Client: The target is the DUF669 domain-containing protein from Facklamia hominis: MTQQQGYEKEFGWDDTIEYDTPDFITLQPGDYWFTVESFERQRHTPNPNSQSKNPLPACNKAVIKLMIETSEGITFATHNLFLHSRTEGLLSAFFGAIGQKKHGEPLRMNWNSVIGSVGVATFKNREYKGNVYNEVDRMIYVDDVDLSKIKNAKPGQAYANPSTNMQQPPANNQTGFTPGQF

The starting minibinder is: EDRIVEYDGFEYFANEVYFDDNPRYMLIDINEYDEGIFGLSSSESYDVFLFESEEELEEFLNQ

Folding the sequences together gives this model.
């Protein structure tokens, strides 16, 4: 047992090393709360020399990094969204999951508020070249979430409160005041 | 149902994706997933296909 914080030493040639790099956490397939950690705006370009019929045309692409907090630690999944009418349903599902879009109502997308947004998605595993990755199977509109199926704690509740003294959503208490109502 | 398919000598992930309760089928170049799963995205040109049914996908694969 040689793992000690703040302690360093020179190793002898025959010393034992014990440290392993942390393993990537793989989700048990199912529903999880996620937080949008970040996203990057990119451009999708189809192969200009392709002889394939009807590929998705050139369009903007959002590369979204999802953070999933579990009892075993924090893990991630990447979720790509193409800003094109052929894939509009995937945009709708994503914005539905983070609470911007409602069923049956049009939405003007608000990318300024995407980072930090919270939602629920079904996750699956993708095995490729001997590695296992977390992948979104399906985004779930807020109104369609079955809370009894979710495998992790809602973000903020797991981090914000080892005690139960937070009785109201913090964002509403800190930013909910209007000048005319005091 | 997710699977790997081959078309014209290249491999693709065929993914079920959901607009609503009805799945669609999206093919994406298998190499796009090699590093992009962890937040890297290819800036290289590649093809993506979208089909509204498995029958449409099978017709495409059999061309």
């Amino acid at each position: 047992m040689t793992q000690q914080q703040g302690y360093e030493k020179e190793f002898g040639w025959d010393d034992t090393i014990e440290y392993d790099t942390p393993d990537f956490i793989t989700l048990q397939p199912g529903d999880y709360w996620f937080t949008v950690e970040s996203f990057e705006r990119q451009r999708h370009t189809p192969n200009p020399n392709s002889q394939s019929k009807n590929p998705l045309p050139a369009c903007n692409k959002a590369v979204i990094k999802l953070m999933i907090e579990t009892s075993e630690g924090i893990t991630f999944a990447t979720h790509n969204l193409f800003l094109h009418s052929r894939t509009e349903g995937l945009l709708s599902a994503f914005f539905g999951a983070i609470g911007q879009k409602k069923h049956g109502e049009p939405l003007r997308m608000n990318w300024n508020s995407v980072i930090g947004s919270v939602g629920v998605a079904t996750f699956k595993n993708r095995e490729y070249k001997g590695n296992v990755y977390n992948e979104v199977d399906r985004m779930i509109y807020v109104d369609d979430v079955d809370l009894s199926k979710i495998k992790n704690a809602k973000p903020g509740q797991a981090y914000a409160n080892p005690s139960t003294n937070m009785q109201q959503p913090p964002a509403n208490n800190q930013t909910g005041f209007t000048p005319g109502q005091f | 149902e997710d699977r790997i398919v081959e078309y014209d000598g290249f491999e693709y992930f065929a993914n079920e994706v959901y607009f609503d309760d009805n799945p669609r089928y999206m093919l994406i170049d298998i190499n796009e997933y090699d590093e992009g799963i962890f937040g890297l995205s290819s800036s290289e040109s590649y093809d993506v296909f979208l089909f509204e049914s498995e029958e449409e996908l099978e017709e495409f694969l059999n061309q």

Consultant: Every structure and binding outcome here is a prediction from modeled complexes, not a measurement.

Client: What does Phe13→Trp do? This binder strand residue rests against the target's Arg126 and Tyr128.

Consultant: Predicted affinity holds level. Trp keeps the same partners, so the larger ring seems to add little.

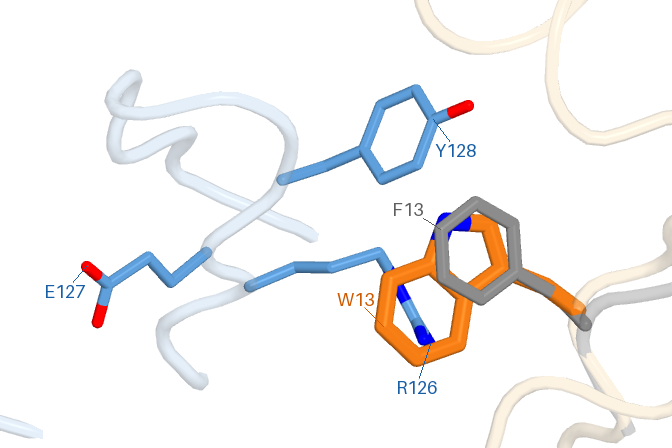
Phe13→Trp near Arg126 and Tyr128, with the old side chain gray, the new one orange and target residues blue. The close-ups each come from a single predicted structure, whose polar contacts are dashed; a bond that most other predictions lack is treated as absent in the text.

Client: And Val17→Ile + Phe49→Glu? Val17 meets target Leu90, while Phe49 lies along target Ser52, Asn54 and Pro55.

Consultant: This variant underperforms badly in silico and cannot be placed reliably. Trading a ring for a charge beside proline may be costly, but the swaps are not separated.

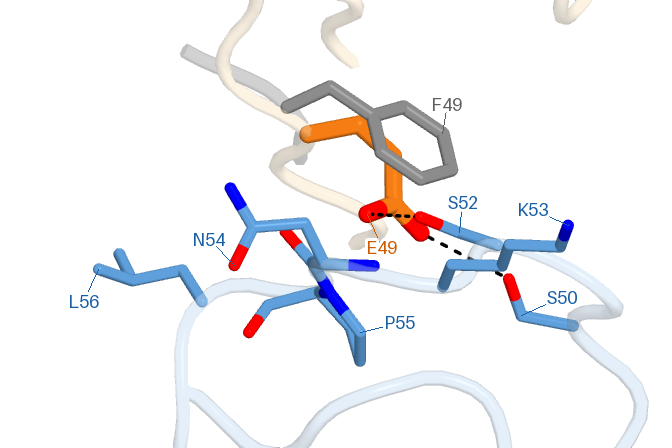
Phe49→Glu beside target Ser52, Asn54 and Pro55.

Client: What about Tyr33→Arg + Phe38→Trp in the binder's helix? Tyr33 grazes target Glu135, and Phe38 leans on target Tyr133.

Consultant: It is a poorer predicted binder. Its placement is uncertain, so contacts cannot show which swap is responsible.

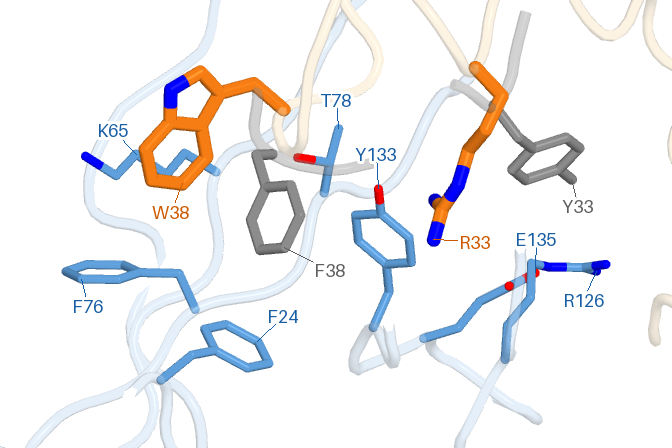
Tyr33→Arg + Phe38→Trp near target Tyr133 and Glu135.

Client: Tyr46→Asp + Gln63→Lys? Loop residue Tyr46 touches the target's His44, hydrogen-bonds to its Lys61 and pairs backbones with its Thr45. Gln63 only brushes target Lys53.

Consultant: Predicted affinity decreases, and no dependable complex emerges. Losing the ring could matter, as could placing lysine near lysine.

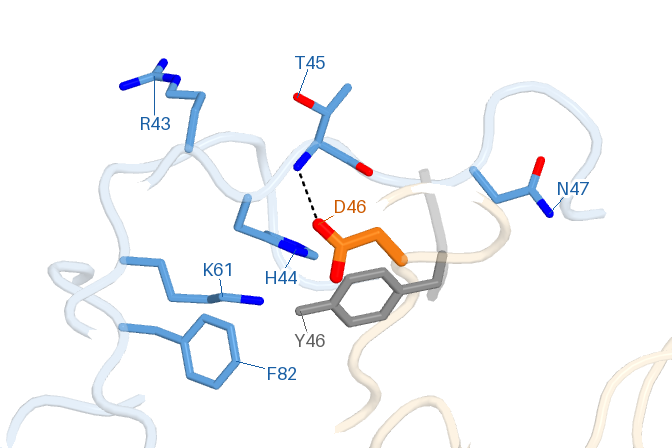
Tyr46→Asp near target His44, Thr45 and Lys61.

Client: Take Phe19→Arg + Tyr33→Arg + Ser41→Trp + Val48→Phe. On the target, Phe19 covers Thr87, Gly89 and Leu90, and Val48 nestles among His44, Leu56 and Phe82. Tyr33 and Ser41 make only glancing contact.

Consultant: Predicted affinity falls steeply, with no trustworthy binding geometry. Charge on a nonpolar patch or crowding around position 48 could contribute, but no single swap can be blamed.

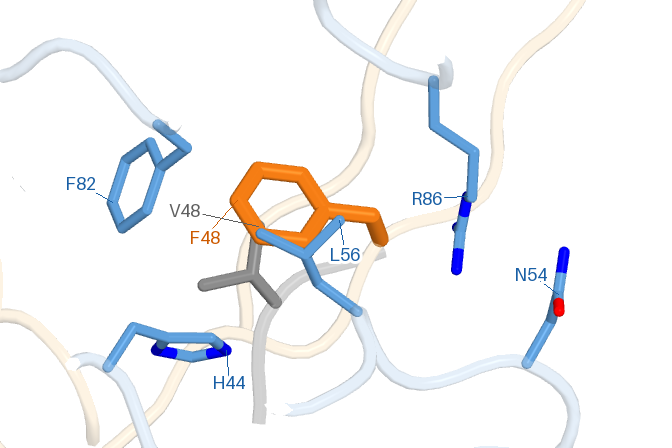
Val48→Phe among target His44, Leu56 and Phe82.

Client: Val48→Ala alone? Besides filling that hollow, this strand residue pairs backbones with target Leu56.

Consultant: The result is a much poorer predicted binder, without a settled placement. Alanine can form the same backbone bonds, so the missing nonpolar bulk is the likely cause.

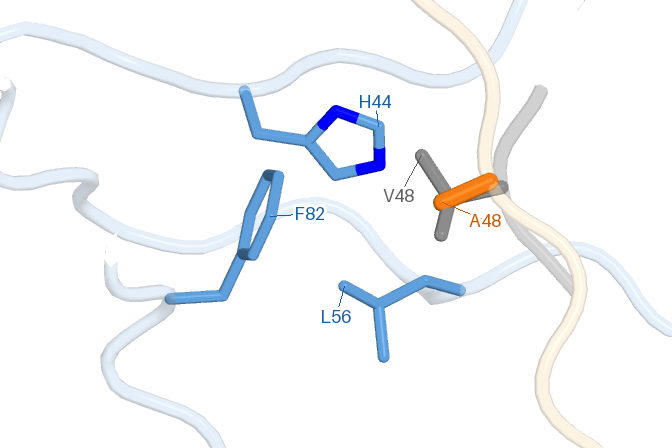
Val48→Ala among target His44, Leu56 and Phe82.

Client: And Phe49→Leu, against the target loop bearing Ser52, Asn54 and Pro55?

Consultant: It underperforms in silico, and its position on the target is unclear. Leucine is hydrophobic too, which suggests this loop prefers a broad, flat ring.

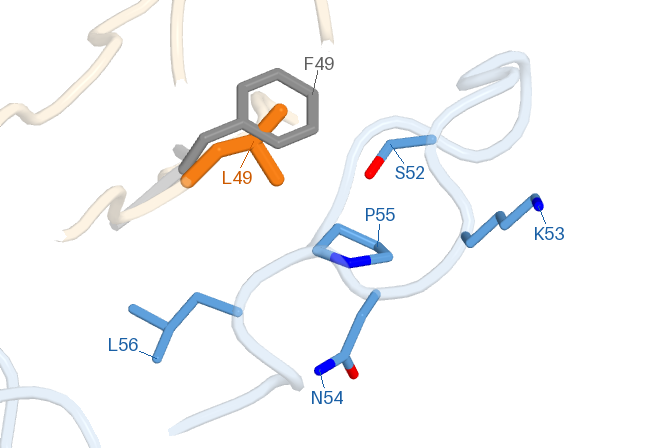
Phe49→Leu beside target Ser52, Asn54 and Pro55.

Client: How about Tyr33→Trp + Ile37→Tyr? Tyr33 skims target Glu135. Ile37 touches target Tyr133 and has a backbone hydrogen bond with target Thr78.

Consultant: Predicted affinity increases sharply, and this becomes the reference. Trp33 lies against the target's Arg126 and Tyr133 and hydrogen-bonds to its Glu135. Tyr37 keeps the old contacts and adds a hydrogen bond to the backbone of target Asn134. Large rings with polar groups probably suit this mixed surface, though the credit belongs to the pair.

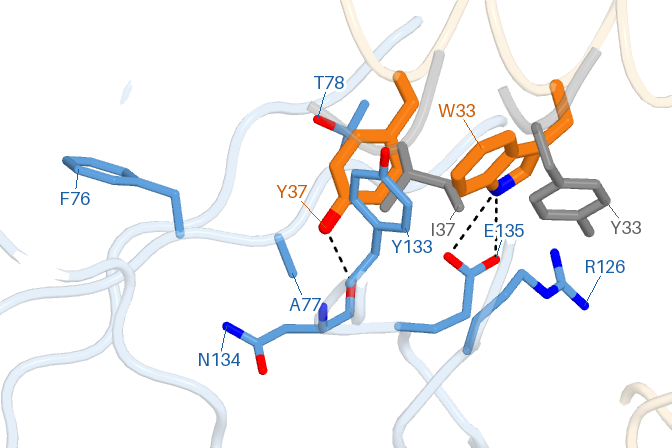
Tyr33→Trp + Ile37→Tyr near target Thr78, Arg126, Tyr133, Asn134 and Glu135.

Client: From there, Glu32→Leu? This helix residue now has a salt bridge to target Lys61, a hydrogen bond to target His44 and contact with target Phe82.

Consultant: Against the new reference, it underperforms heavily in silico. Leucine hardly reaches the target's Lys61 and Asn80. The carboxylate's polar bonds are gone, which likely explains the drop.

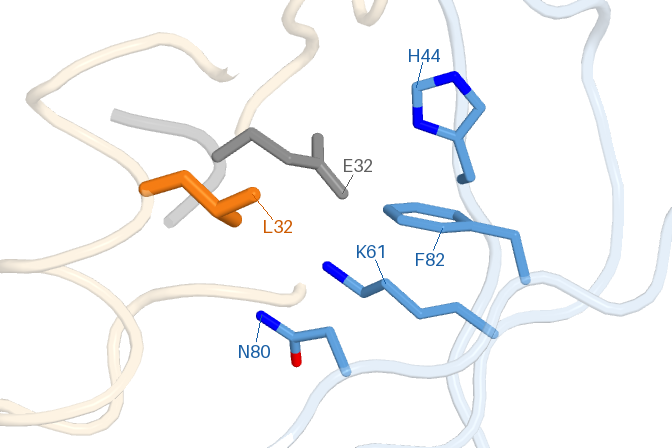
Glu32→Leu near target His44, Lys61, Asn80 and Phe82.

Client: Glu32→Arg + Leu40→Glu? Glu32 has those same partners, and Leu40 makes a backbone hydrogen bond with target Gln42.

Consultant: That is a far poorer predicted binder. Neither new residue stays in contact with the target. Arginine plausibly repels target Lys61, although the second swap may contribute.

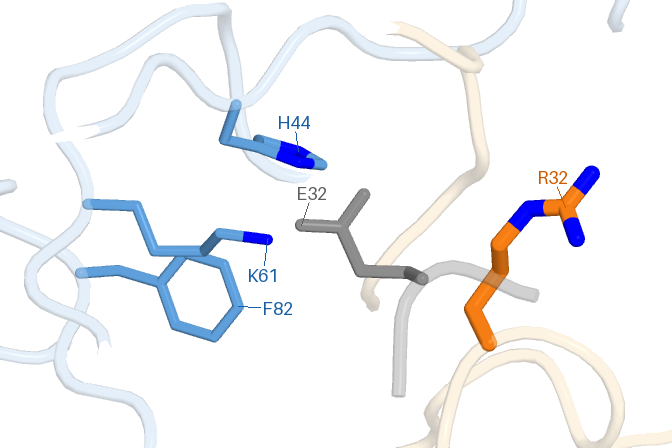
Glu32→Arg near target His44, Lys61 and Phe82.

Client: What of Asp34→Leu? In the reference, this helix residue has no lasting hold on the target.

Consultant: It outperforms in silico and is carried forward. Leu34 settles against target Tyr128, whose ring presumably favors a nonpolar neighbor over a charged one. The gain comes even though binder Tyr37 loses some contacts.

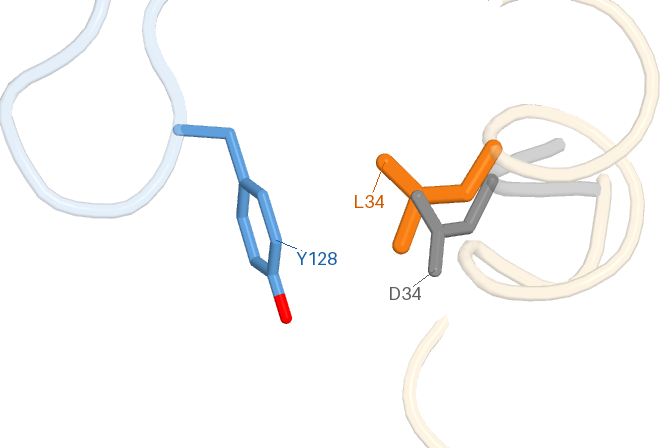
Asp34→Leu beside target Tyr128.

Client: Ser41→Phe + Tyr46→Phe, both in a binder loop? Ser41 has no regular partner, and Tyr46 now just pairs backbones with target Thr45.

Consultant: Predicted affinity decreases. Phe41 finds no partner and Phe46 retains the backbone pairing, so the contacts leave this loss unexplained.

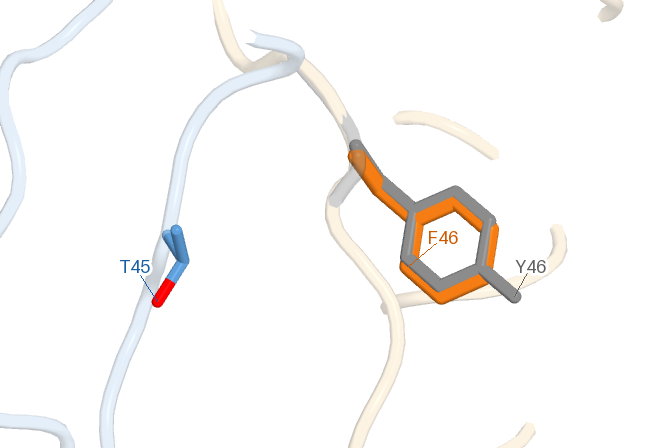
Tyr46→Phe beside target Thr45.

Client: Phe19→Met, where the binder's strand meets target Thr87, Gly89 and Leu90?

Consultant: The variant ties in silico, so the reference stays. Methionine covers the same patch, suggesting that a flexible nonpolar chain can stand in for the ring.

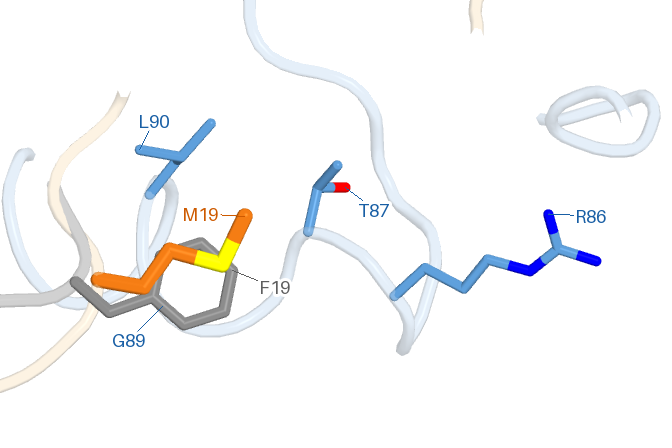
Phe19→Met against target Thr87, Gly89 and Leu90.

Client: Phe13→Tyr + Asp21→Asn? Phe13 contacts target Arg126 and Tyr128, and Asp21 forms a salt bridge with target Arg138.

Consultant: Predicted affinity is essentially unchanged. Tyr13 exchanges its Tyr128 contact for a hydrogen bond to the backbone of target Glu127, while Asn21 hydrogen-bonds to Arg138. The gains and losses may cancel.

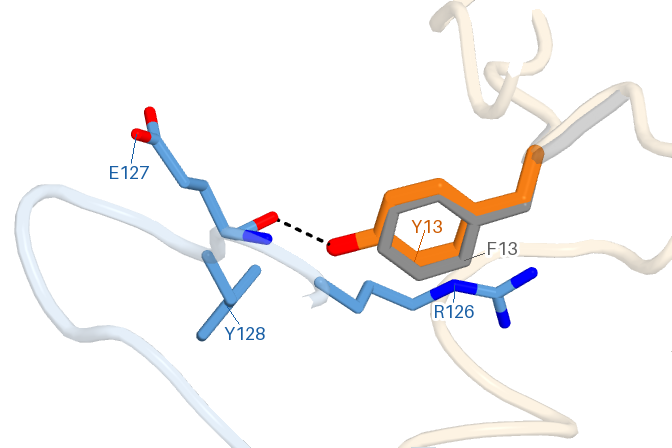
Phe13→Tyr near target Arg126, Glu127 and Tyr128.

Client: Ile28→Thr? That strand residue sits against target Phe82.

Consultant: It is a comparable predicted binder. Threonine lets go of Phe82, but binder Met26 takes up contact with that ring, perhaps compensating.

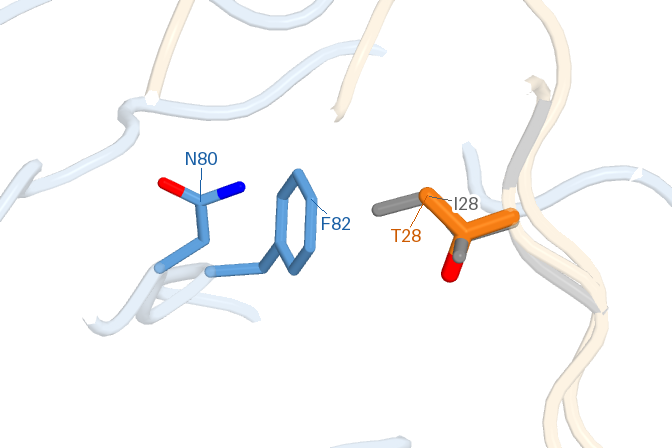
Ile28→Thr near target Asn80 and Phe82.

Client: Phe10→Met + Glu32→Lys? Phe10 brushes target Asn47, and Glu32 still engages target His44, Lys61 and Phe82.

Consultant: Predicted affinity drops a long way. Neither replacement holds on to the target. Phe10's share is unknown, but every variant lacking Glu32 suffers, pointing to a need for its negative charge near Lys61.

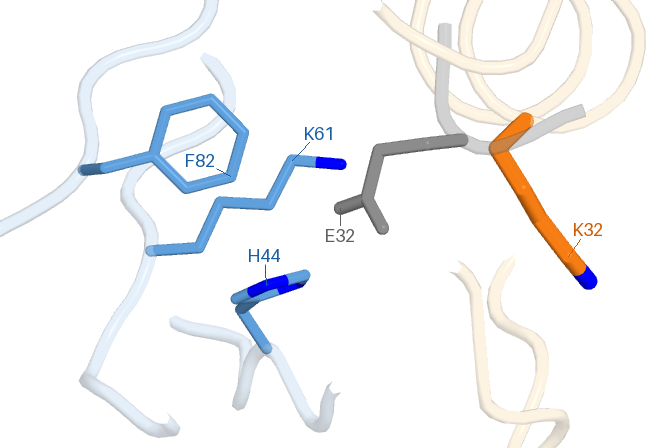
Glu32→Lys near target His44, Lys61 and Phe82.

Client: Ile4→Val + Asn15→Ser + Ile30→Val + Gly36→Asp? Both isoleucines touch target Tyr128, and Asn15 hydrogen-bonds to target Arg126. Gly36, in the helix, lies loosely near target Lys61, Val63 and Asn80.

Consultant: This is a better predicted binder and takes over as the reference. The valines and serine preserve their partners. Asp36 fits against Val63, forms a salt bridge with Lys61 and hydrogen-bonds to Asn80. That added acid is a plausible source of the gain, though it is never tested alone.

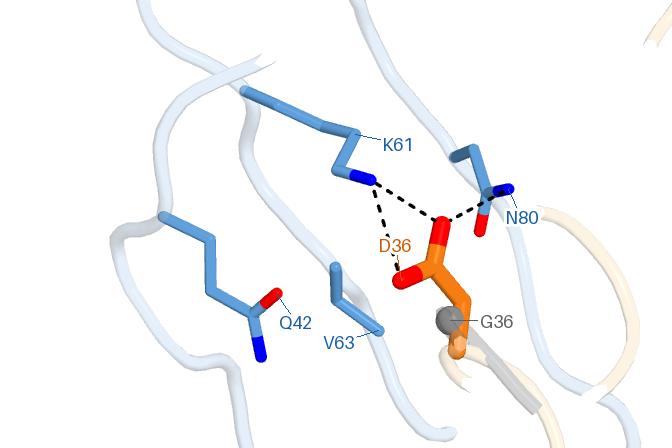
Gly36→Asp near target Lys61, Val63 and Asn80.

Client: And Phe38→His, where the helix leans on target Tyr133?

Consultant: It performs about equally in silico, so Phe38 remains. Histidine makes only faint contact with Tyr133, which suggests that this position contributes modestly.

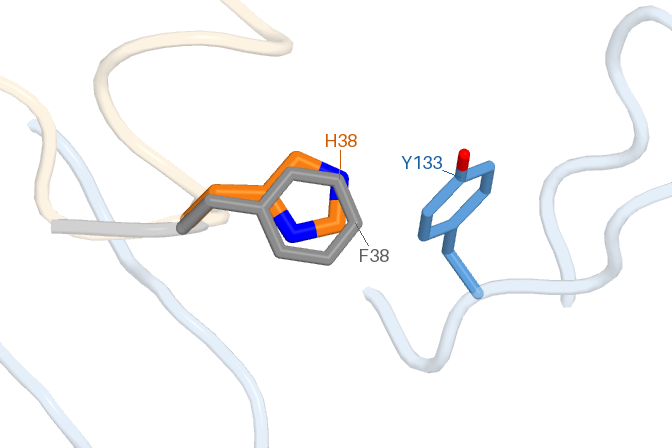
Phe38→His beside target Tyr133.

Client: Which design comes out best overall?

Consultant: The one carrying Ile4→Val + Asn15→Ser + Ile30→Val + Tyr33→Trp + Asp34→Leu + Gly36→Asp + Ile37→Tyr. It is a far better predicted binder than the start, with a confidently modeled interface.

Its sequence is: EDRVVEYDGFEYFASEVYFDDNPRYMLIDVNEWLEDYFGLSSSESYDVFLFESEEELEEFLNQ

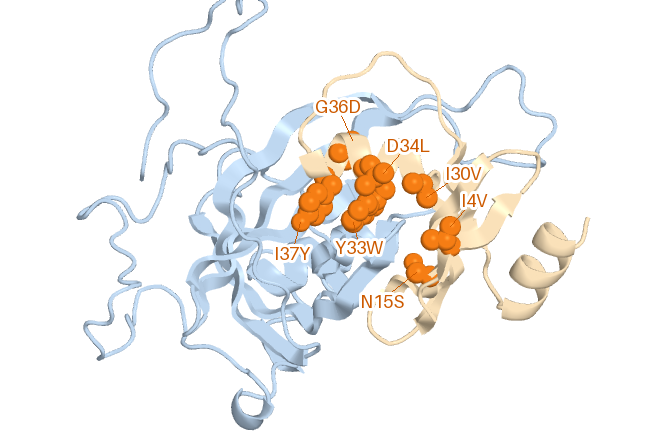
The whole final complex, with the target pale blue, the binder pale orange and side chains that differ from the start as orange spheres.

Client: So what does this target want from a binder?

Consultant: The predictions favor acidic side chains facing the target's Lys61: Glu32 above all, and probably Asp36. Along the binder's strand, they favor Val48 filling the hollow by target His44, Leu56 and Phe82, with aromatic Phe49 beside target Pro55. On the helix, they favor Trp33 and Tyr37 together around target Tyr133, and nonpolar Leu34 against target Tyr128.

There appears to be more freedom elsewhere, with other aromatics tolerated at binder position 13, methionine at 19, threonine at 28 and histidine at 38. The predictions argue against a nonpolar or positive residue at 32, shrinking Val48 or removing the ring at 49. Tyr46 is safer kept, although that evidence comes only from paired swaps.